Client: A leucine in a loop of my target lies against several of the antibody's heavy-chain side chains. The target is a putative quinol monooxygenase from Maridesulfovibrio sp., and the binder is an antibody Fv.

Target: MTARIKAKSGCVDELRARLEKSVGGCAGQEGLLIYYLHQDKDDPALFMVYGHFSSEASYRMHMDSELLRKTYDDIVGLVESLPEVKFWTMLEKTGV

Starting Fv: VH: EVQLQQSGAELVKPGASVKLSCTASGFTNTSLFIHWVKQRPEQGLEWIGRIHTGSGNTKYDPKFQGKATITADTSSNSAYLQLSSLTSEDTAVYYCSRYRLGIGLDYWGQGTLVTVSA VL: DIQMTQSPSSLSASLGGKVTITCKASQDIISALAWYQHKPGKGPRLLIHYASSLQPGIPSRFSGSGSGRDYSFSISNLEPEDIATYYCLQTAQDLTFGGGTKLEIK

Computed backbone of the complex, before any changes:
């Protein structure tokens, strides 16, 4: 899973802080294998979350979690548009 | 209490335009994703488009490109749907709804009936 | 551009019975699907989000299931107030409603 999130003008620092807190709070979540926050190197207002889940069920639990619920409610005023979520089939991995 | 209040029923002639309003109250956030949905009795529900009220960013279903224009006024906590070049196919109830990230359309206005008649 | 195929278009059932409605997406929507109840003269009511999660205050006789492209919605122990039109909504990419299912109770 990848999610692209773009900050509204003047909201970059606050959005970053909210996203950092949200990602850090997911530590130890069952079935959440990788959950990494990125900022675009050229556009500081653009963020990307890379998520890797053990199953569709664990992804559904994450999406329904209180932590993510609060994150979405907190950032709605900080973003330009809906987060863009895309799903991927993992074909190959190294390291983990 | 959280509410989406829509403007009253409209009776309009073919070829005219109409502007419908949706006013939000009781929401803690000052920016909302407001969606507009068309409901014809025999056609079910159709998504028209949405606006992010804080940024003004919009998106439309291709079927409503050129027909519908969605705007917002943050000072009045309102979103608007303008329908142009009205025909009998535009006779419907029009709903506004709040999209809650990660959930969907959770709060709905009461609907506004638009009747296009010669 | 996700299409939703909802079936059946209408149902008739007895009080206390059970009905099941299905929605099929044109592509995998990873449980990004909601179910709505719509009664004449009222705005739609969100019943279920994320395929299977009941909204607060919705009776447990309403249920949803499914994954990938195939989703089901069921009402058990049918009551007179369940007379309505029901819709699925995919929320994965923009929004697309299913065609609706008109439920009648005899």
């Amino acid at each position: 899973m990848t999610a692209r999130i773009k900050a509204k003008s003047g909201c970059v620092d606050e959005l970053r802080a909210r996203l950092e807190k949200s990602v850090g709070g997911c530590a130890g979540q069952e079935g959440l294998l990788i959950y990494y926050l990125h900022q675009d190197k050229d556009d500081p207002a653009l963020f990307m979350v890379y998520g890797h889940f053990s199953s569709e069920a664990s992804y559904r639990m994450h999406m329904d979690s209180e932590l993510l619920r609060k994150t979405y409610d907190d950032i709605v005023g900080l973003v330009e548009s809906l987060p863009e979520v895309k799903f991927w089939t993992m074909l190959e991995k190294t390291g983990v | 209490e959280v509410q989406l209040q829509q403007s009253g029923a409209e009776l309009v002639k073919p070829g005219a335009s109409v502007k419908l309003s949706c006013t939000a109250s009781g929401f803690t956030n000052t920016s909302l994703f407001i969606h507009w949905v068309k409901q014809r009795p025999e056609q079910g529900l159709e998504w028209i488009g949405r606006i992010h009220t804080g940024s003004g960013n919009t998106k439309y279903d291709p079927k409503f490109q050129g027909k519908a224009t969605i705007t917002a006024d943050t000072s009045s906590n309102s979103a608007y749907l303008q329908l142009s070049s009205l025909t009998s196919e535009d006779t419907a109830v029009y709903y506004c709804s709040r999209y809650r990230l990660g959930i969907g359309l959770d709060y709905w206005g009461q609907g506004t009936l638009v009747t296009v008649s010669a | 551009d996700i299409q939703m195929t909802q079936s059946p278009s209408s149902l008739s059932a007895s009080l206390g019975g059970k009905v099941t409605i299905t929605c099929k997406a044109s592509q995998d929507i990873i449980s990004a699907l909601a179910w709505y109840q719509h009664k004449p003269g009222k705005g739609p009511r969100l019943l279920i989000h994320y395929a299977s999660s009941l909204q607060p205050g919705i009776p447990s006789r309403f249920s949803g299931s499914g994954s990938g492209r195939d989703y089901s919605f069921s009402i058990s122990n049918l009551e007179p107030e369940d007379i309505a039109t029901y819709y699925c909504l995919q929320t994965a990419q923009d929004l697309t409603f299913g065609g609706g299912t008109k439920l009648e109770i005899k």

How do the two meet?

Consultant: That leucine is L82. Target residues carry no prefix, H: and L: mark the antibody's heavy and light chains, and numbering is sequential along each chain. The heavy chain covers the loop around L82 and the helix bearing Y72, D73 and V76, while the light chain lies along the helical stretch from E56 to D64. All structures and effects on binding here are computed, and none has been tested by experiment.

Client: With the starting Fv as the reference, what does H:H52Y do?

Consultant: The modelled interaction gets much weaker. In CDR-H2, the histidine hydrogen-bonds to the backbone of V76 and V79 and rests against E80. With tyrosine there is no reliable model of the complex, so its contacts are unknown. The longer ring may simply not fit so close to the target's backbone.

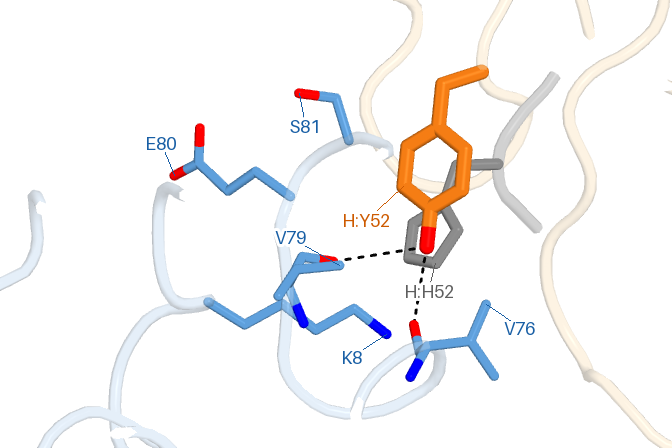
H:H52Y is shown near K8, V76, V79, E80 and S81, with the old side chain in gray, the new one in orange and target residues in blue. In every panel, a dashed line is a polar contact in that particular model; the text follows the consensus of the predictions, so the two can differ.

Client: And L:Y50A, in the light chain?

Consultant: It is predicted to impair binding severely. This CDR-L2 tyrosine lies against R60 and M63, whose long side chains suit a broad aromatic face. The alanine variant cannot be placed on the target with confidence, plausibly because a methyl group replaces so little of that surface.

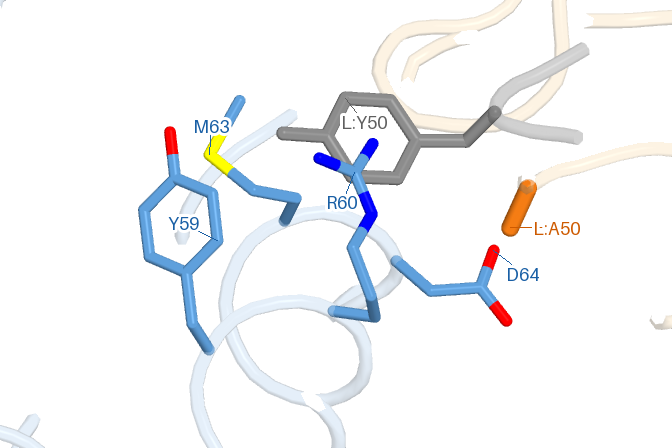
L:Y50A is shown with Y59, R60, M63 and D64.

Client: Suppose L:Y50D comes together with H:R100H.

Consultant: Again the modelled interaction is far weaker. In the reference, H:R100 of CDR-H3 forms a salt bridge with D73, though it also sits near the positive R69. Histidine is shorter and mostly neutral, and aspartate at L:50 gives up the ring while bringing a negative charge toward D64. Either could hurt, but the pair yields no dependable structure, and their effects cannot be separated.

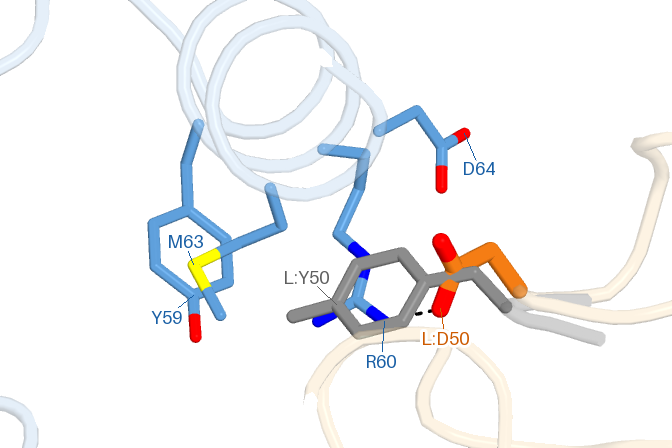
L:Y50D is shown amid Y59, R60, M63 and D64.

Client: The next step combines H:F33L, H:L101W and L:I30H.

Consultant: Predicted binding suffers badly. All three positions start out hydrophobic: H:F33 touches V76, V79, S81 and L82; H:L101 touches Y72, V76 and P83; and L:I30 touches E56, Y59 and F87. The substitutions shrink the first, greatly enlarge the second and make the third polar. The resulting arrangement is too uncertain to show which matters most.

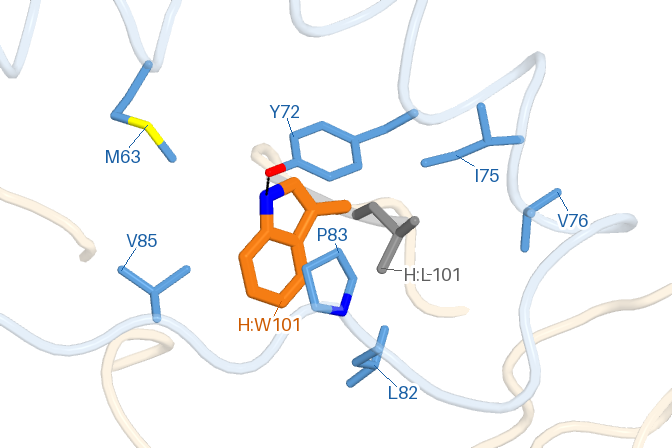
H:L101W is shown with M63, Y72, I75, V76, L82, P83 and V85.

Client: What about H:H52L?

Consultant: The modelled interaction gets stronger, and this design becomes the reference. Leucine gives up the histidine's backbone hydrogen bonds and nestles against V79, E80 and S81. Nearby, H:N57 trades its hydrogen bond to the E80 backbone for contact with S81. Farther off, L:S31 reaches R60 and H:L101 loses V76. I infer that a compact nonpolar side chain fits this loop well enough to outweigh the lost hydrogen bonds.

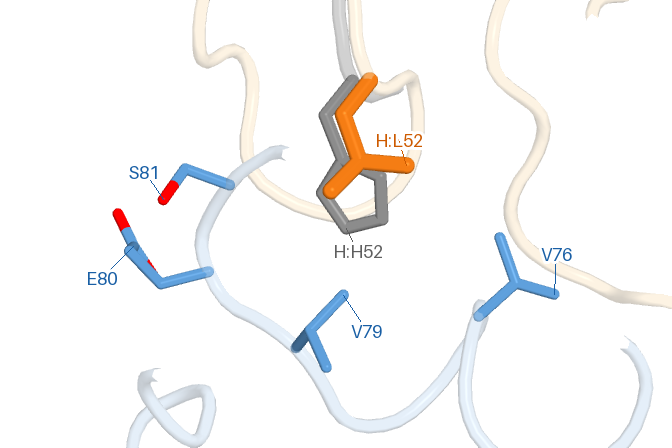
H:H52L is shown beside V76, V79, E80 and S81.

Client: From there, how do H:L52Y, L:I30L and L:A92L fare together?

Consultant: They are predicted to impair binding sharply. The leucine that fitted against V79 and S81 is gone, the side chain facing Y59 and F87 branches differently, and bulk is added at L:92 in CDR-L3, which had no consistent target contact. No trustworthy complex emerges. Tyrosine at H:52 is the natural suspect, given its effect alone, but the other two are not cleared.

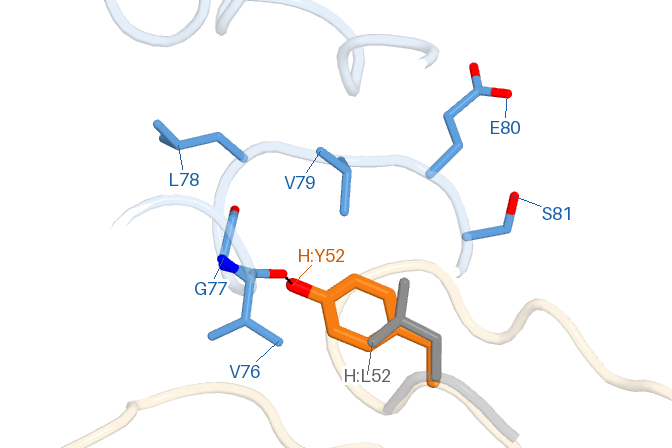
H:L52Y is shown with V76, G77, L78, V79, E80 and S81.

Client: What comes of H:Y99F with L:S52Q?

Consultant: This pair is predicted to improve binding, and both substitutions enter the reference. H:99 only grazes L82, with or without its hydroxyl. At L:52, serine's hydrogen bond to R60 gives way to glutamine lying against that arginine. L:D28 also no longer sits close to the like-charged E56. Broader contact with R60 or less repulsion could help, but neither substitution is tested alone.

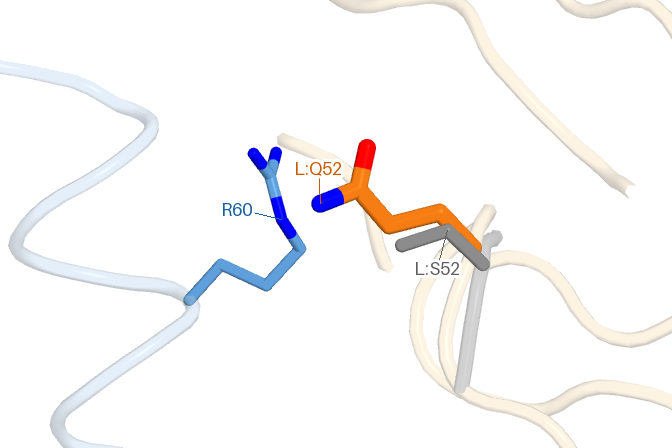
L:S52Q is shown next to R60.

Client: Then H:L52I and L:I30P?

Consultant: The modelled interaction becomes much weaker. Isoleucine at H:52 keeps S81 but loses V79, while H:S55 stops resting on E80 and H:N57 leaves S81. New contacts from H:F33 to V79 and H:L101 to V76 evidently do not compensate. Proline at L:30 retains E56, Y59 and F87. Isoleucine's branch near the backbone may loosen the fit of CDR-H2, or proline may strain CDR-L1; this step cannot distinguish them.

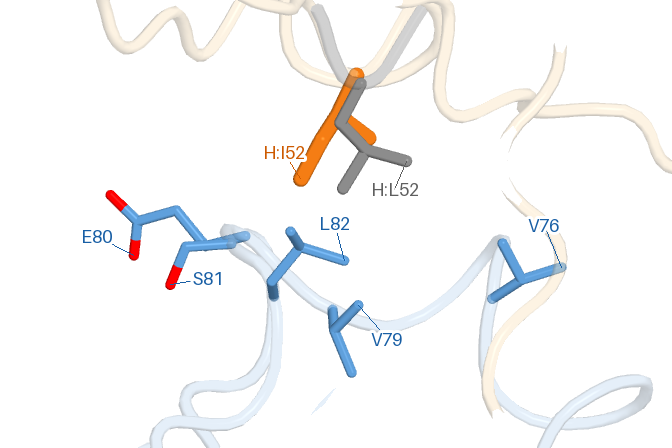
H:L52I is shown with V76, V79, E80, S81 and L82.

Client: How about H:F33Y plus H:F99E?

Consultant: Expect a large loss of binding. In the reference, H:F33 lies on V76, S81 and L82, and H:F99 brushes L82. The variant has no convincing placement on the target. A hydroxyl and a carboxylate both need polar partners or water, so either might be costly beside this largely nonpolar patch.

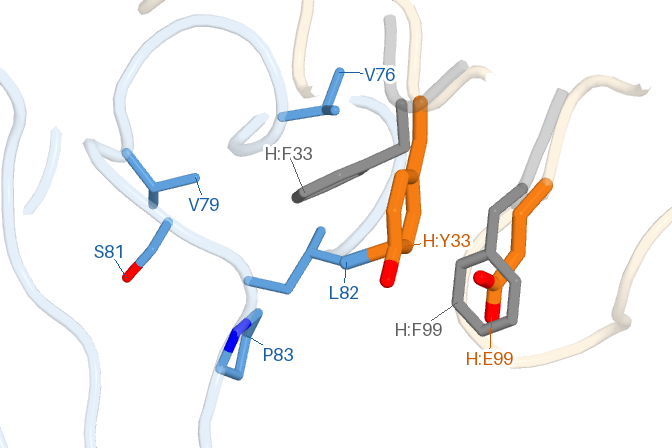
H:F33Y and H:F99E are shown near V76, V79, S81, L82 and P83.

Client: What does H:N29Y do on its own?

Consultant: It makes the modelled interaction weaker. The CDR-H1 asparagine hydrogen-bonds to the backbone of D73 and touches V76. Tyrosine keeps V76, lies against D73 and still hydrogen-bonds to it, though no longer to its backbone. The short amide's backbone bond may be worth more than the added surface.

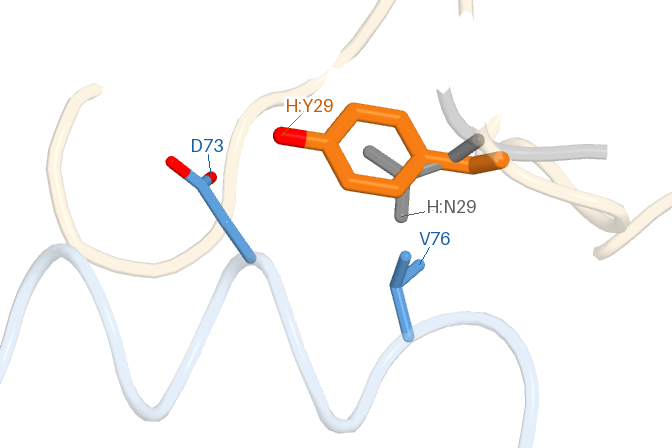
H:N29Y is shown with D73 and V76.

Client: And L:I30F?

Consultant: Predicted binding is essentially unchanged, so the reference keeps isoleucine. Phenylalanine meets the same E56, Y59 and F87, while the neighboring L:S31 loses a hydrogen bond to R60. There seems to be room for a ring here, but no net reward for it.

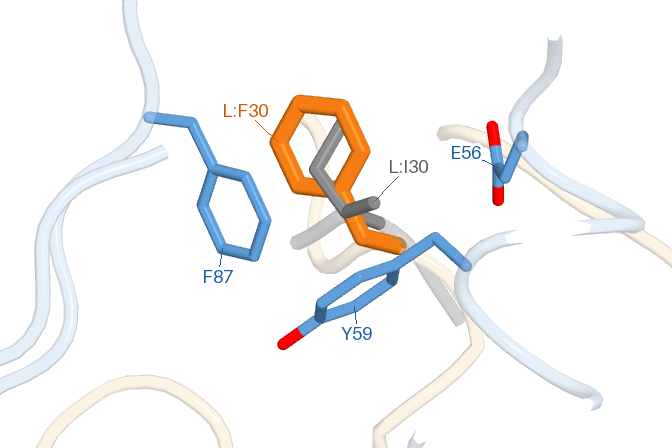
L:I30F is shown against E56, Y59 and F87.

Client: What happens with H:L101I?

Consultant: The modelled interaction strengthens, and the substitution is carried forward. In the current reference, leucine touches only Y72. Isoleucine keeps that contact and adds L82 and P83, although H:N29 slips off V76. The two side chains are the same size, so the gain probably comes from shape, which lets CDR-H3 bridge the target's helix and loop.

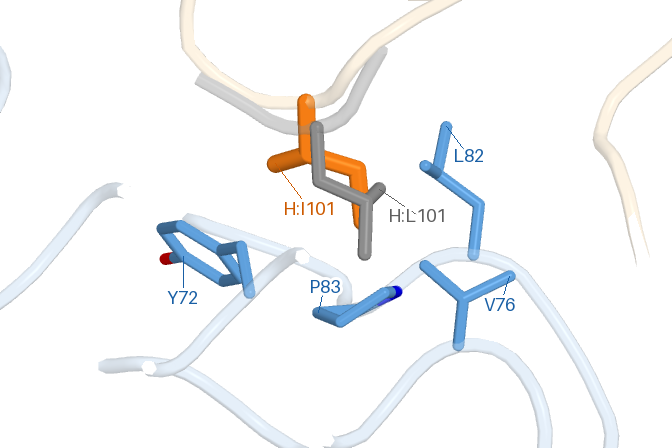
H:L101I is shown among Y72, V76, L82 and P83.

Client: What about L:S31W?

Consultant: Modelled binding stays about level, and serine remains in the reference. Serine hydrogen-bonds to E56 through both side chain and backbone, and touches R60. Tryptophan replaces those bonds with packing against E56, Y59 and R60. Around it, L:Y50 gains a backbone hydrogen bond to R60 and contact with D64, while L:I30 and L:G68 lose E56. In the heavy chain, H:N29 regains V76 and H:R50 loses L82. The gains and losses appear to cancel.

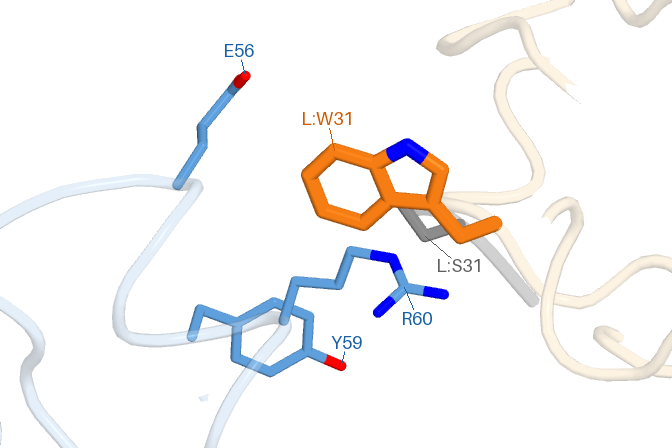
L:S31W is shown with E56, Y59 and R60.

Client: How does the combination of H:S55T, H:I101M and L:I30V turn out?

Consultant: It is predicted to improve binding, and all three join the reference. Threonine keeps serine's contact with E80, including the backbone hydrogen bond, and also reaches K8. Flexible methionine adds V76 to Y72, L82 and P83. Valine, though smaller, still meets E56, Y59 and F87. Elsewhere, H:N29 touches V76 and L:S31 settles against E56, while L:D28 again lies near that negative charge. Fuller packing by the heavy chain is a plausible cause, but no single substitution can take the credit.

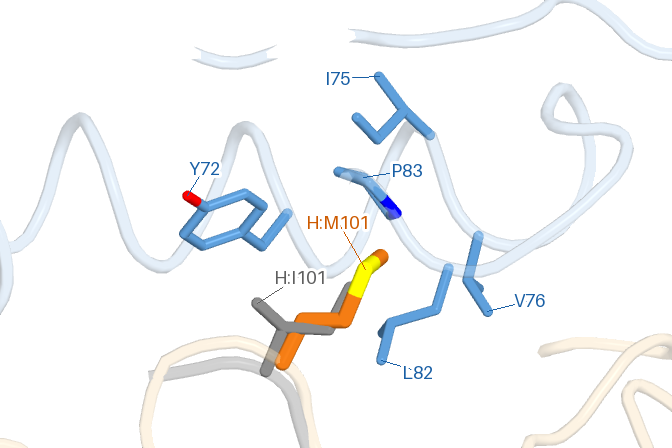
H:I101M is shown with Y72, I75, V76, L82 and P83.

Client: And H:F99L?

Consultant: It makes no appreciable difference to the modelled interaction, so phenylalanine stays. Both side chains rest against L82, which suggests that this contact needs no aromatic ring.

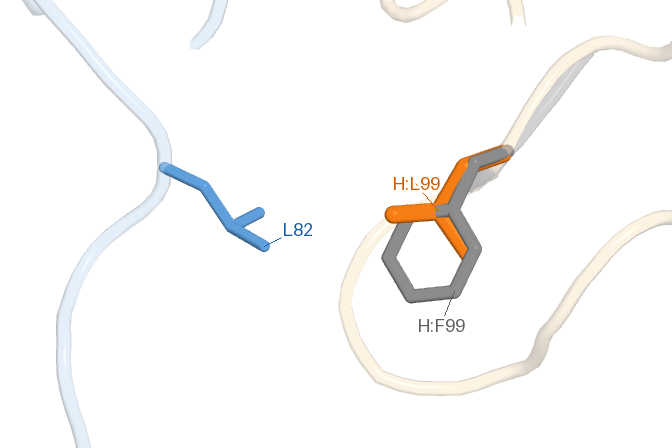
H:F99L is shown beside L82.

Client: That was the last step. Which design comes out best?

Consultant: The reference carrying H:H52L, H:S55T, H:Y99F, H:L101M, L:I30V and L:S52Q. Its interface is modelled with confidence, and it is predicted to bind far more strongly than the starting Fv.

Final Fv: VH: EVQLQQSGAELVKPGASVKLSCTASGFTNTSLFIHWVKQRPEQGLEWIGRILTGTGNTKYDPKFQGKATITADTSSNSAYLQLSSLTSEDTAVYYCSRFRMGIGLDYWGQGTLVTVSA VL: DIQMTQSPSSLSASLGGKVTITCKASQDIVSALAWYQHKPGKGPRLLIHYAQSLQPGIPSRFSGSGSGRDYSFSISNLEPEDIATYYCLQTAQDLTFGGGTKLEIK

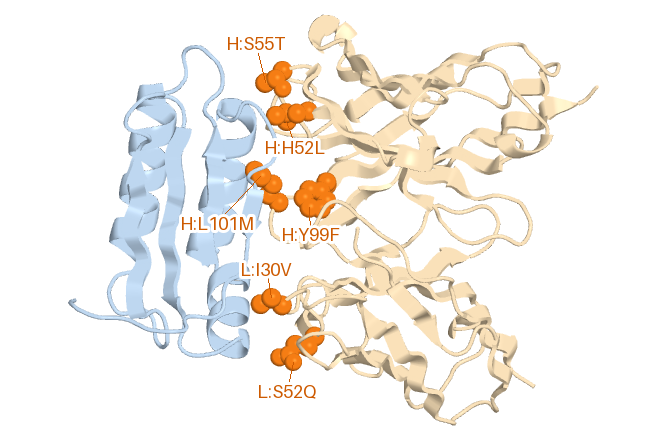
The whole final complex is shown with the target in pale blue, the binder in pale orange and the side chains that differ from the start as orange spheres.

Client: So what does this target want from a binder?

Consultant: The predictions favor well-fitted nonpolar side chains over Y72, V76 and the loop from V79 to P83. That means leucine at H:52 and isoleucine or methionine at H:101, with phenylalanine retained at H:33 and phenylalanine or leucine at H:99. On the light-chain side, they favor tyrosine at L:50 against R60 and M63, while L:30 accepts valine, isoleucine or phenylalanine against Y59 and F87.

Polar contacts border these patches: asparagine at H:29 to the D73 backbone, a small hydroxyl side chain at H:55 to the E80 backbone, and the H:R100 salt bridge to D73. L:S31 bonds to E56, and L:H49 and L:S53 to D64. Of these, only H:29 and L:31 are changed in isolation.

The predictions argue against tyrosine at H:52 or H:29 and against cutting L:Y50 down to alanine. Less certainly, since the evidence comes from combined substitutions, they discourage polar groups beside L82, tryptophan at H:101 and isoleucine at H:52. Extra bulk at L:30 or L:31 brings no predicted gain.